# Designing a minibinder for the strand edge of a single-stranded DNA-binding protein

A β-strand offers a binder a row of backbone hydrogen bonds, but the side chains around it must be accommodated too. At this site on a single-stranded DNA-binding protein from Comamonadaceae, hydrophobic Leu5, Val6 and Ile7 lay near charged Arg9, Glu104 and Asp105, so one small surface needed both greasy and polar partners.

Every structure and binding outcome here was predicted by computer, and none was measured.

Target: MSNVLVIQRHAHLAGAVKFEFVNGRESKLAKALLTAISNQYRGSGEDREERAVAIQWTLWGKQAEHAAEYLGKGSHVNLVGRLHNNQYLDSEGREVYGVEFTVEDIDYLDSKAESEARRTRSNSAQQAASA

Starting binder: GYEEFKRELKELFKKLRKASKEEKKKIKMEIVDLMDEYFKELGEQLLAVVFDGDYILLAFVKDKDGEIEIYPSSFFDKFFNQ

The two are predicted to dock like this:
Amino acid sequence: MSNVLVIQRHAHLAGAVKFEFVNGRESKLAKALLTAISNQYRGSGEDREERAVAIQWTLWGKQAEHAAEYLGKGSHVNLVGRLHNNQYLDSEGREVYGVEFTVEDIDYLDSKAESEARRTRSNSAQQAASA
Amino acid sequence: GYEEFKRELKELFKKLRKASKEEKKKIKMEIVDLMDEYFKELGEQLLAVVFDGDYILLAFVKDKDGEIEIYPSSFFDKFFNQ
């Protein structure tokens, strides 16, 4: 069986990273969901509705934690990952066959200054909230 | 240009077919970098590439007019099989 590799270039996040911990085998496991759009048409008044490539990616573990901390709406990334089946049962007990895109590698394409400023702001907000 | 792109792409597919499992992802990324460079020269933008094993199944490109062009596997087969 072939592995399906998906490489998405020059993408921007459509919104905030959705983050949660889920139950793992012996500890909680970090999970993040983000939607990356690799051709964002910046609208004129012509109401362009055509979307480029929009992929909802799943990240796990430390990658998920880092994405949740440093990425947000408009963040610029490259993504490499795998498409695989996501089979589950619906509320009627019927099999549903979907797909899931799981990140293997993610490049943060924002400048070092932007990344550091974003991280510094995040840390300050955390400290202020806990004071 | 196209002739240089064609030559380099054929060489990268040859390299890919000979590569170990661990090296294949790196070479696939080299192929995507080459494609990204080529389309940028045309004023276009490579959006995504889908590999099925060693084959390119689909490539998505935004053309100069902002329309999405889909390059099917048949476009790439001539570089892979030669």
């Amino acid at each position: 069986m072939s592995n399906v590799l998906v490489i998405q270039r020059h993408a921007h996040l459509a919104g905030a990273v959705k983050f949660e911990f889920v139950n793992g085998r012996e500890s909680k496991l970090a999970k993040a969901l983000l939607t990356a759009i690799s051709n964002q048409y910046r609208g004129s008044g012509e109401d362009r509705e055509e979307r480029a490539v929009a992929i909802q990616w799943t990240l796990w573990g430390k990658q998920a934690e880092h994405a949740a901390e440093y990425l947000g709406k408009g963040s610029h990334v490259n993504l490499v990952g795998r498409l695989h089946n996501n089979q589950y049962l619906d509320s009627e007990g019927r099999e549903v066959y979907g797909v899931e895109f799981t990140v293997e590698d993610i490049d943060y394409l924002d400048s070092k200054a932007e990344s550091e400023a974003r991280r510094t702001r995040s840390n300050s907000a955390q400290q202020a909230a806990s004071a | 240009g196209y002739e240089e792109f064609k030559r380099e792409l054929k060489e990268l597919f040859k390299k890919l077919r000979k590569a170990s499992k661990e090296e294949k992802k790196k070479i696939k990324m080299e192929i995507v970098d080459l494609m990204d460079e080529y389309f940028k020269e045309l004023g276009e933008q490579l959006l995504a590439v889908v590999f099925d094993g060693d084959y390119i199944l689909l490539a998505f490109v935004k053309d100069k007019d902002g329309e999405i062009e889909i390059y099917p596997s048949s476009f790439f087969d001539k570089f892979f099989n030669q």

The binder's first strand paired with the target's backbone, while its second helix covered the neighbouring side chains. Below, substituted residues always belong to the binder and their contact partners to the target.

## 1. Lys25, Ala48 and Val49

This candidate changed Lys25 to Ser, Ala48 to Met and Val49 to Trp. Lys25 had formed salt bridges with target Glu104 and Asp105, Ala48 had grazed the target, and Val49 had paired with Ile7's backbone. It came out behind the start in the prediction, with no reliable placement. Lost charge pairing or added bulk could have been responsible.

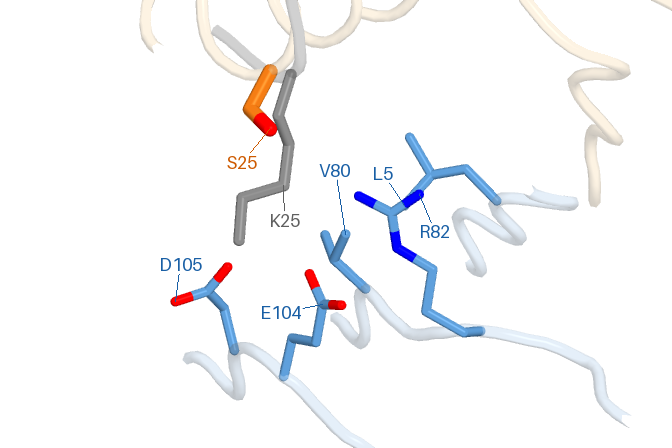
Lys25 to Ser, overlaid on the earlier pose near target Leu5, Glu104 and Asp105, with the old side chain gray, the new one orange and target residues blue. Here and below, any dashes link polar atoms that lie close in one sampled model; only those that persist from model to model count as bonds in the text.

## 2. Lys28, Asp36 and Val49

Lys28 became Met, Asp36 became Val and Val49 became Ile. Lys28 had rested on target Leu5, while Asp36 had formed a salt bridge with Arg9 and a hydrogen bond with His10. Predicted affinity decreased, and the binding geometry was uncertain. Valine could supply neither polar interaction, one plausible cost.

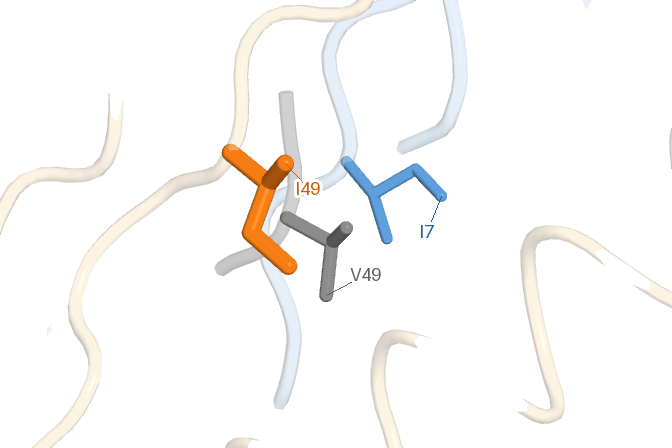
Val49 to Ile beside target Ile7.

## 3. Ala48 and Phe60

Next came Ala48 to Gly and Phe60 to Ile, the latter replacing a second-strand ring that lay against target Val53. The modelled interaction got weaker, with no dependable pose. Glycine may have loosened the pairing strand, or isoleucine may have covered Val53 less well.

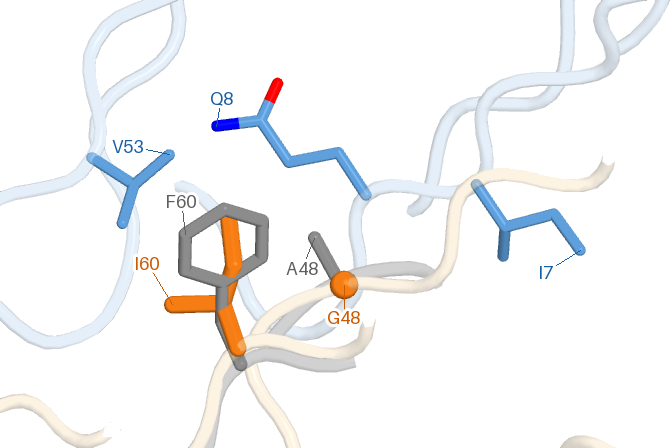
Ala48 to Gly and Phe60 to Ile near target Ile7, Gln8 and Val53.

## 4. Lys28, Asp36 and Ala48

Lys28 to Arg and Asp36 to Glu preserved the charges facing target Leu5 and Arg9, and Ala48 to Gly was repeated. The candidate scored below the start in the prediction and could not be placed confidently. Side-chain length may have mattered, although glycine alone might explain the result.

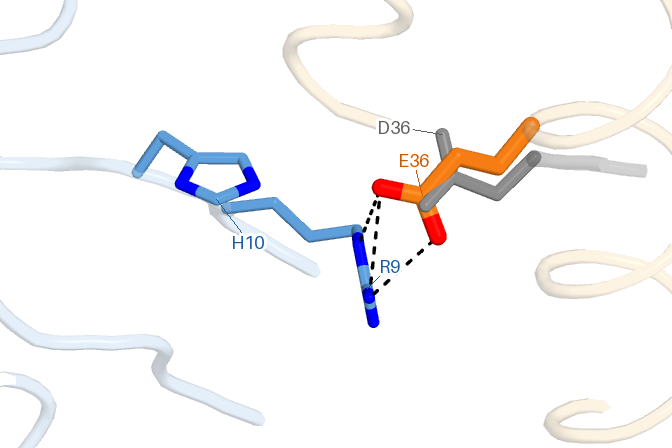
Asp36 to Glu beside target Arg9 and His10.

## 5. Asp36 and Gly66

Asp36, the partner of target Arg9 and His10, changed to Tyr, and Gly66, which had no stable contact, changed to Ser. Predicted affinity fell, leaving no clear binding mode. Losing the carboxylate was a likely contributor.

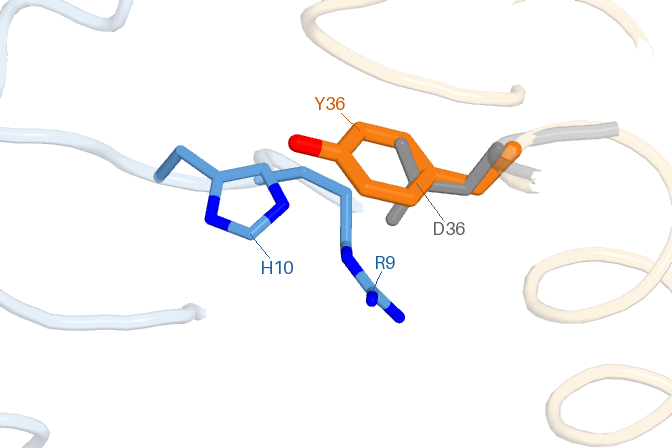
Asp36 to Tyr, overlaid on the earlier pose beside target Arg9 and His10.

## 6. Asp33 and Lys62

Asp33 to Tyr removed the helix's other salt bridge to target Arg9, and Lys62 to Glu replaced a hydrogen-bond partner of Asn39. This candidate came out ahead in the prediction and became the best design so far.

Tyr33 only brushed Arg9, and Glu62 lay against Gln40. Binder Val49 gained packing with Ile7, while binder Lys25 left Leu5. These contacts did not clearly explain the gain, but one acid facing Arg9 seemed sufficient.

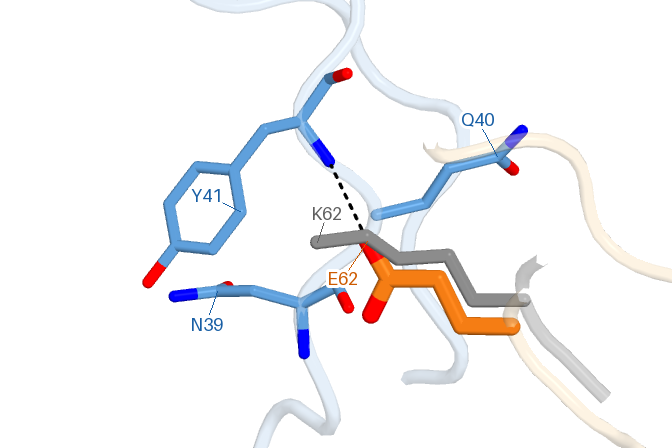
Lys62 to Glu near target Asn39, Gln40 and Tyr41.

## 7. Asp36 and Asp52

On this new background, Asp36 to Tyr was combined with Asp52 to His. Asp36 had bridged to target Arg9, whereas Asp52 had scarcely reached Asn3. The modelled interaction got much weaker, and no trustworthy pose emerged. With Asp33 already gone, Arg9 had probably lost its remaining acidic partner.

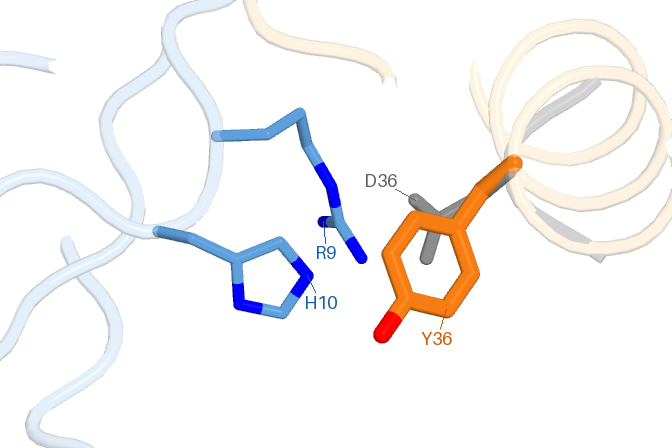
Asp36 to Tyr, superimposed on the earlier pose near target Arg9 and His10.

## 8. Lys25, Leu47, Val50 and Gly53

The substitutions were Lys25 to Gln, Leu47 to Thr, Val50 to Leu and Gly53 to Ala. Lys25 had held the target's acidic pair, and Val50 had made only glancing contacts. Leu47 and Gly53 had bonded to the backbones of Arg9 and Asn3, with Leu47 also covering Ser38 and Val53.

Predicted affinity dropped sharply, and the placement was unreliable. Disturbing both ends of the pairing along with the salt bridges may have been too much.

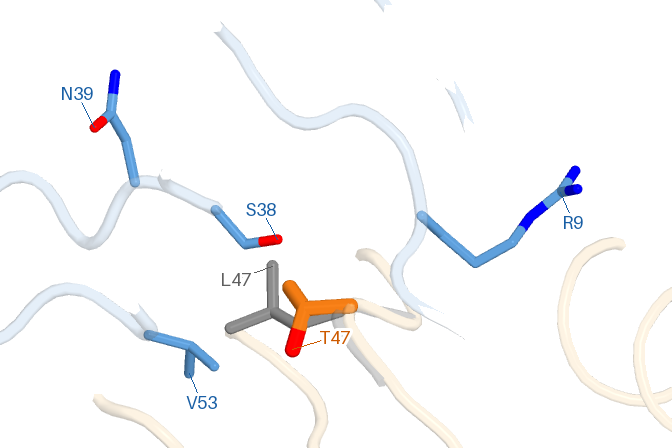
Leu47 to Thr, overlaid on the earlier pose near target Arg9, Ser38, Asn39 and Val53.

## 9. Val32, Gln45 and Glu67

Val32, against target Ile7 and Arg9, became Ala. Gln45, against His10, became Lys, and Glu67, without a lasting contact, became Asp. The prediction was about level with the best design so far, which was retained. Ala32 still reached Ile7 and Lys45 still met His10, suggesting some latitude at both positions.

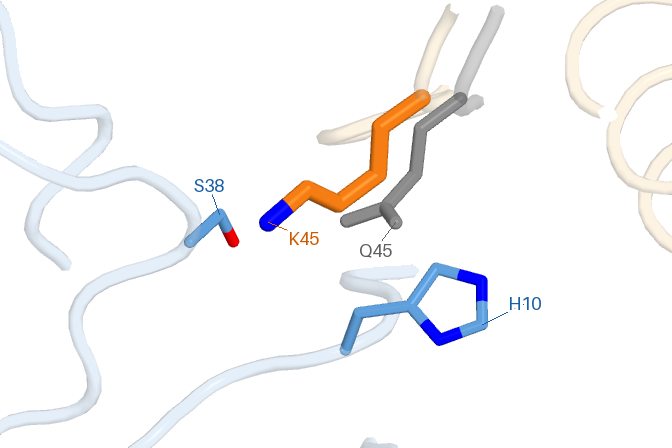
Gln45 to Lys near target His10 and Ser38.

## 10. Ala48, Phe51 and Asp52

This candidate carried Ala48 to Phe, Phe51 to Val and Asp52 to Glu. Phe51 had paired with the backbone of target Leu5 and covered Leu5 and Ile7, while the other two made slight contacts. It finished far behind in the prediction, without a convincing pose. Valine may have left the hydrophobic patch exposed, or Phe48 may have crowded the interface.

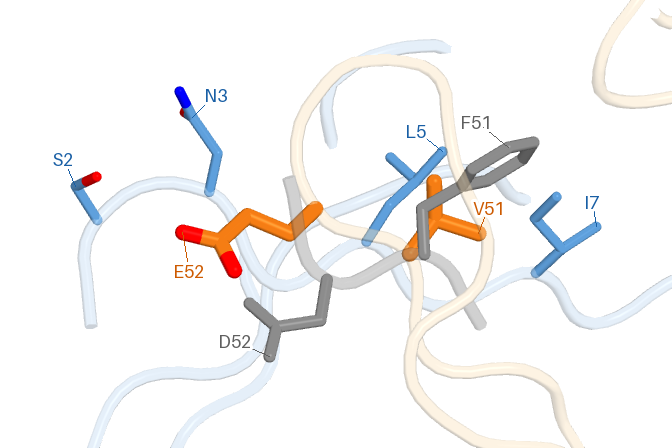
Phe51 to Val and Asp52 to Glu near target Asn3, Leu5 and Ile7.

## 11. Lys28, Ala48, Val50 and Glu67

Lys28 to Gln altered a contact with target Leu5. Ala48 to Val and Val50 to Ile enlarged two strand residues that had hardly met the target, and Glu67 to Asp lay outside the interface. Predicted affinity increased, and all four were carried forward.

Val48 now packed against Gln8 and Val53, and Ile50 against Val6, while Gln28 stayed on Leu5. Modestly larger β-branched side chains, which suit strands, plausibly filled spare space, though no substitution was tested alone.

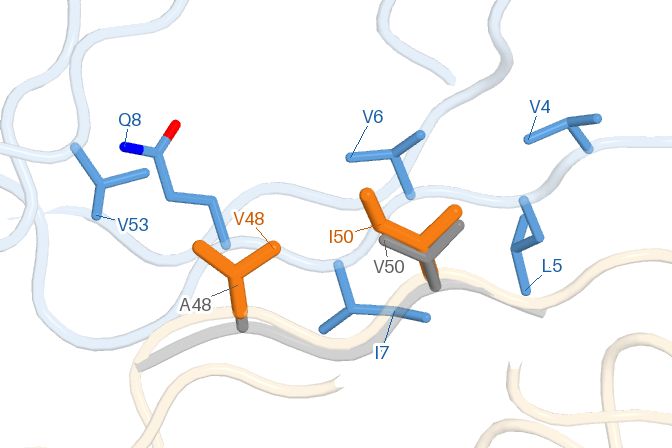
Ala48 to Val and Val50 to Ile near target Val6, Gln8 and Val53.

## 12. Lys18 and Val49

Lys18, a first-helix residue without steady target contact, changed to Asn. Val49, which both bonded to and packed against target Ile7, changed to Leu. The candidate scored far below the best design so far in the prediction.

The binder shifted: Leu49 paired with Leu5 instead, and binder Lys25 lost its salt bridge to Asp105. The strand appeared to have slipped register, but either substitution could have prompted that.

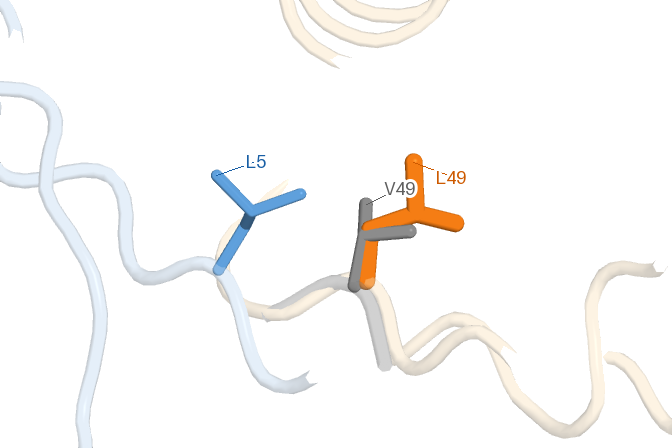
Val49 to Leu beside target Leu5, with the old binder overlaid on the new pose.

## 13. Asp36, Leu47 and Phe60

Asp36 to Tyr, Leu47 to Arg and Phe60 to His replaced side chains touching target Arg9, Ser38 and Val53, respectively. The modelled interaction weakened greatly, and its geometry was unresolved. Removing an acid while adding a positive charge near Arg9 was probably unfavorable.

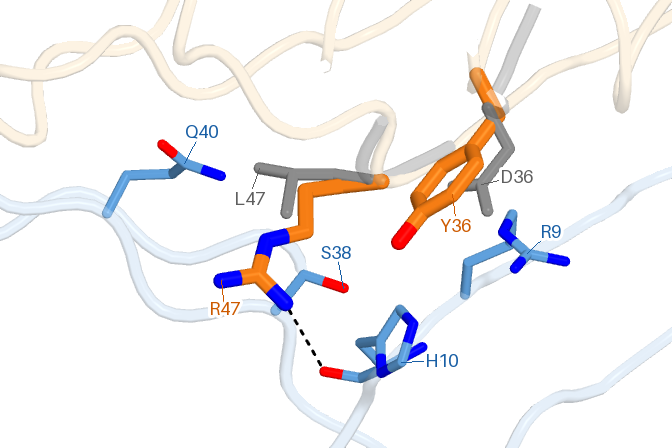
Leu47 to Arg and Asp36 to Tyr near target Arg9, His10 and Ser38.

## 14. Gln45, Val49 and Asp52

Gln45 to Lys and Val49 to Leu returned, joined by Asp52 to Asn. The old residues had touched target His10, Ile7 and, faintly, Asn3 and Val4. The modelled interaction got stronger, making this the best design so far.

Lys45 stayed on His10, Leu49 kept the original pairing and packing with Ile7, and Asn52 gained a hydrogen bond to Asn3. That bond may have helped hold the register. Leucine at 49 was therefore unlikely to explain candidate 12 by itself.

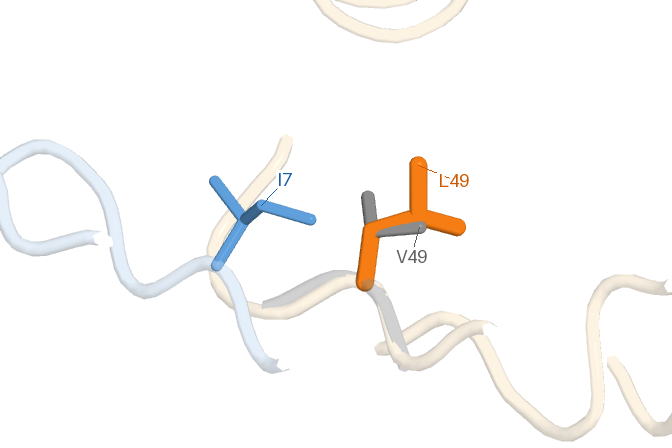
Val49 to Leu beside target Ile7.

## 15. Met29, Lys45, Phe51 and Gly53

Met29, on target Val80, became Leu, and Lys45, on His10, became His. Phe51, over Leu5 and Ile7, became Leu, and Gly53, bonded to Asn3's backbone, became Phe. Predicted affinity decreased.

Leu29 only skimmed the target, His45 lost steady contact, and Leu51 no longer covered Ile7. Phe53 leaned on Asn3 without the backbone bond, and binder Asn52 also lost its bond there. New hydrogen bonds from binder Gln28 apparently did not compensate.

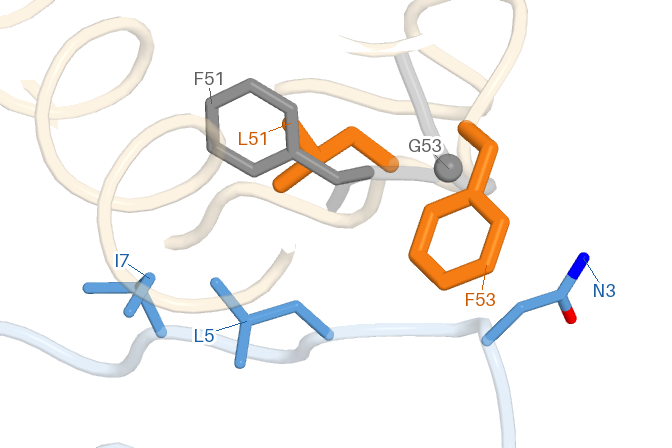
Phe51 to Leu and Gly53 to Phe near target Asn3, Leu5 and Ile7.

## 16. Lys6 and Glu11

Lys6 to Arg and Glu11 to Arg altered first-helix positions with no persistent target contact. Predicted affinity was essentially unchanged, and neither was kept. Both arginines stayed off the interface, which probably explained the indifference.

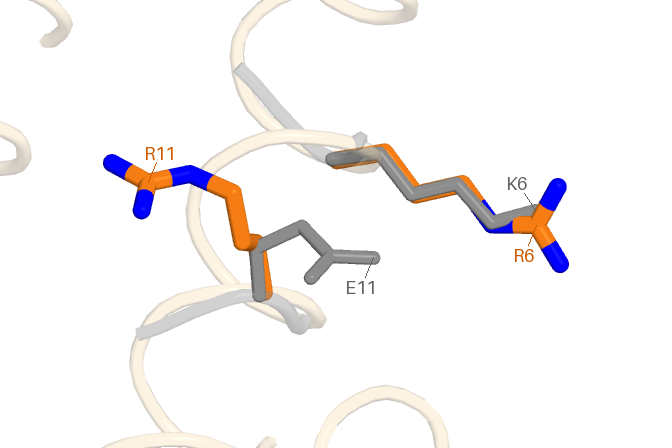
Lys6 to Arg and Glu11 to Arg, with no target residue close enough to draw.

## 17. Leu47, Ile50, Gly53 and Asp67

The substitutions were Leu47 to Ile, Ile50 to Gln, Gly53 to Leu and Asp67 to Tyr. Leu47 had covered target Ser38 and Asn39, Ile50 had packed on Val6, Gly53 had bonded to Asn3, and Asp67 had grazed Asn39. This candidate came out far behind in the prediction, with no credible placement. A polar group against Val6 and bulk at position 53 were both plausible causes.

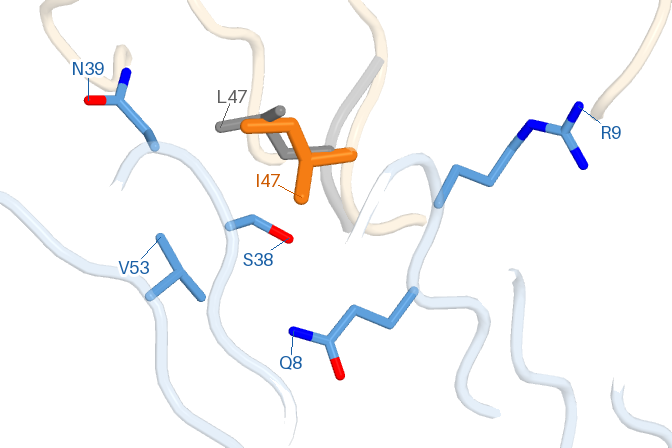
Leu47 to Ile, overlaid on the earlier pose near target Arg9, Ser38 and Asn39.

## What the predictions favored

Candidate 14 was the overall best, with a confidently modelled interface and a predicted ranking far above the start.

Final binder: GYEEFKRELKELFKKLRKASKEEKKKIQMEIVYLMDEYFKELGEKLLVLIFNGDYILLAFVEDKDGDIEIYPSSFFDKFFNQ

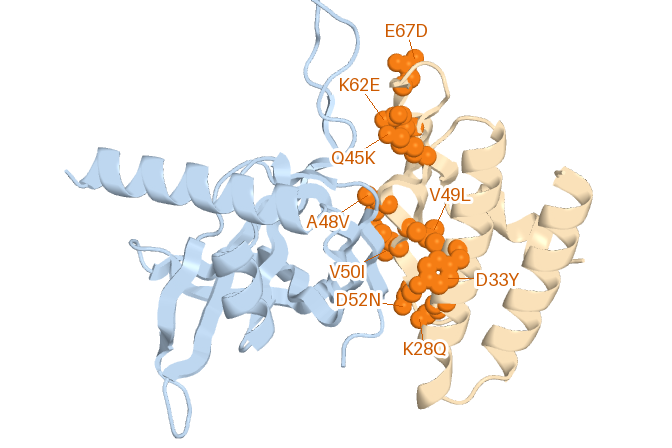
The final complex, with the target pale blue, the binder pale orange and side chains that differ from the start as orange spheres.

The predictions favored a binder whose residues 47, 49, 51 and 53 paired with the backbone of target Arg9, Ile7, Leu5 and Asn3. Along that stretch, they preferred Leu47, medium hydrophobic side chains at 48 to 50, an aromatic Phe51 over Leu5 and Ile7, a hydrogen-bonding Asn52 and a small Gly53. Binder Met29 and Phe60 added hydrophobic cover for target Val80 and Val53.

Two charged anchors flanked this core: binder Lys25 against target Glu104 and Asp105, and binder Asp36 against Arg9 and His10. Candidates that replaced either anchor, Leu47, Phe51, Gly53 or Phe60 always fell behind in the prediction, as did those with glycine or a large residue at 48. Because substitutions came in groups, these patterns marked combinations to avoid rather than proven effects of single residues.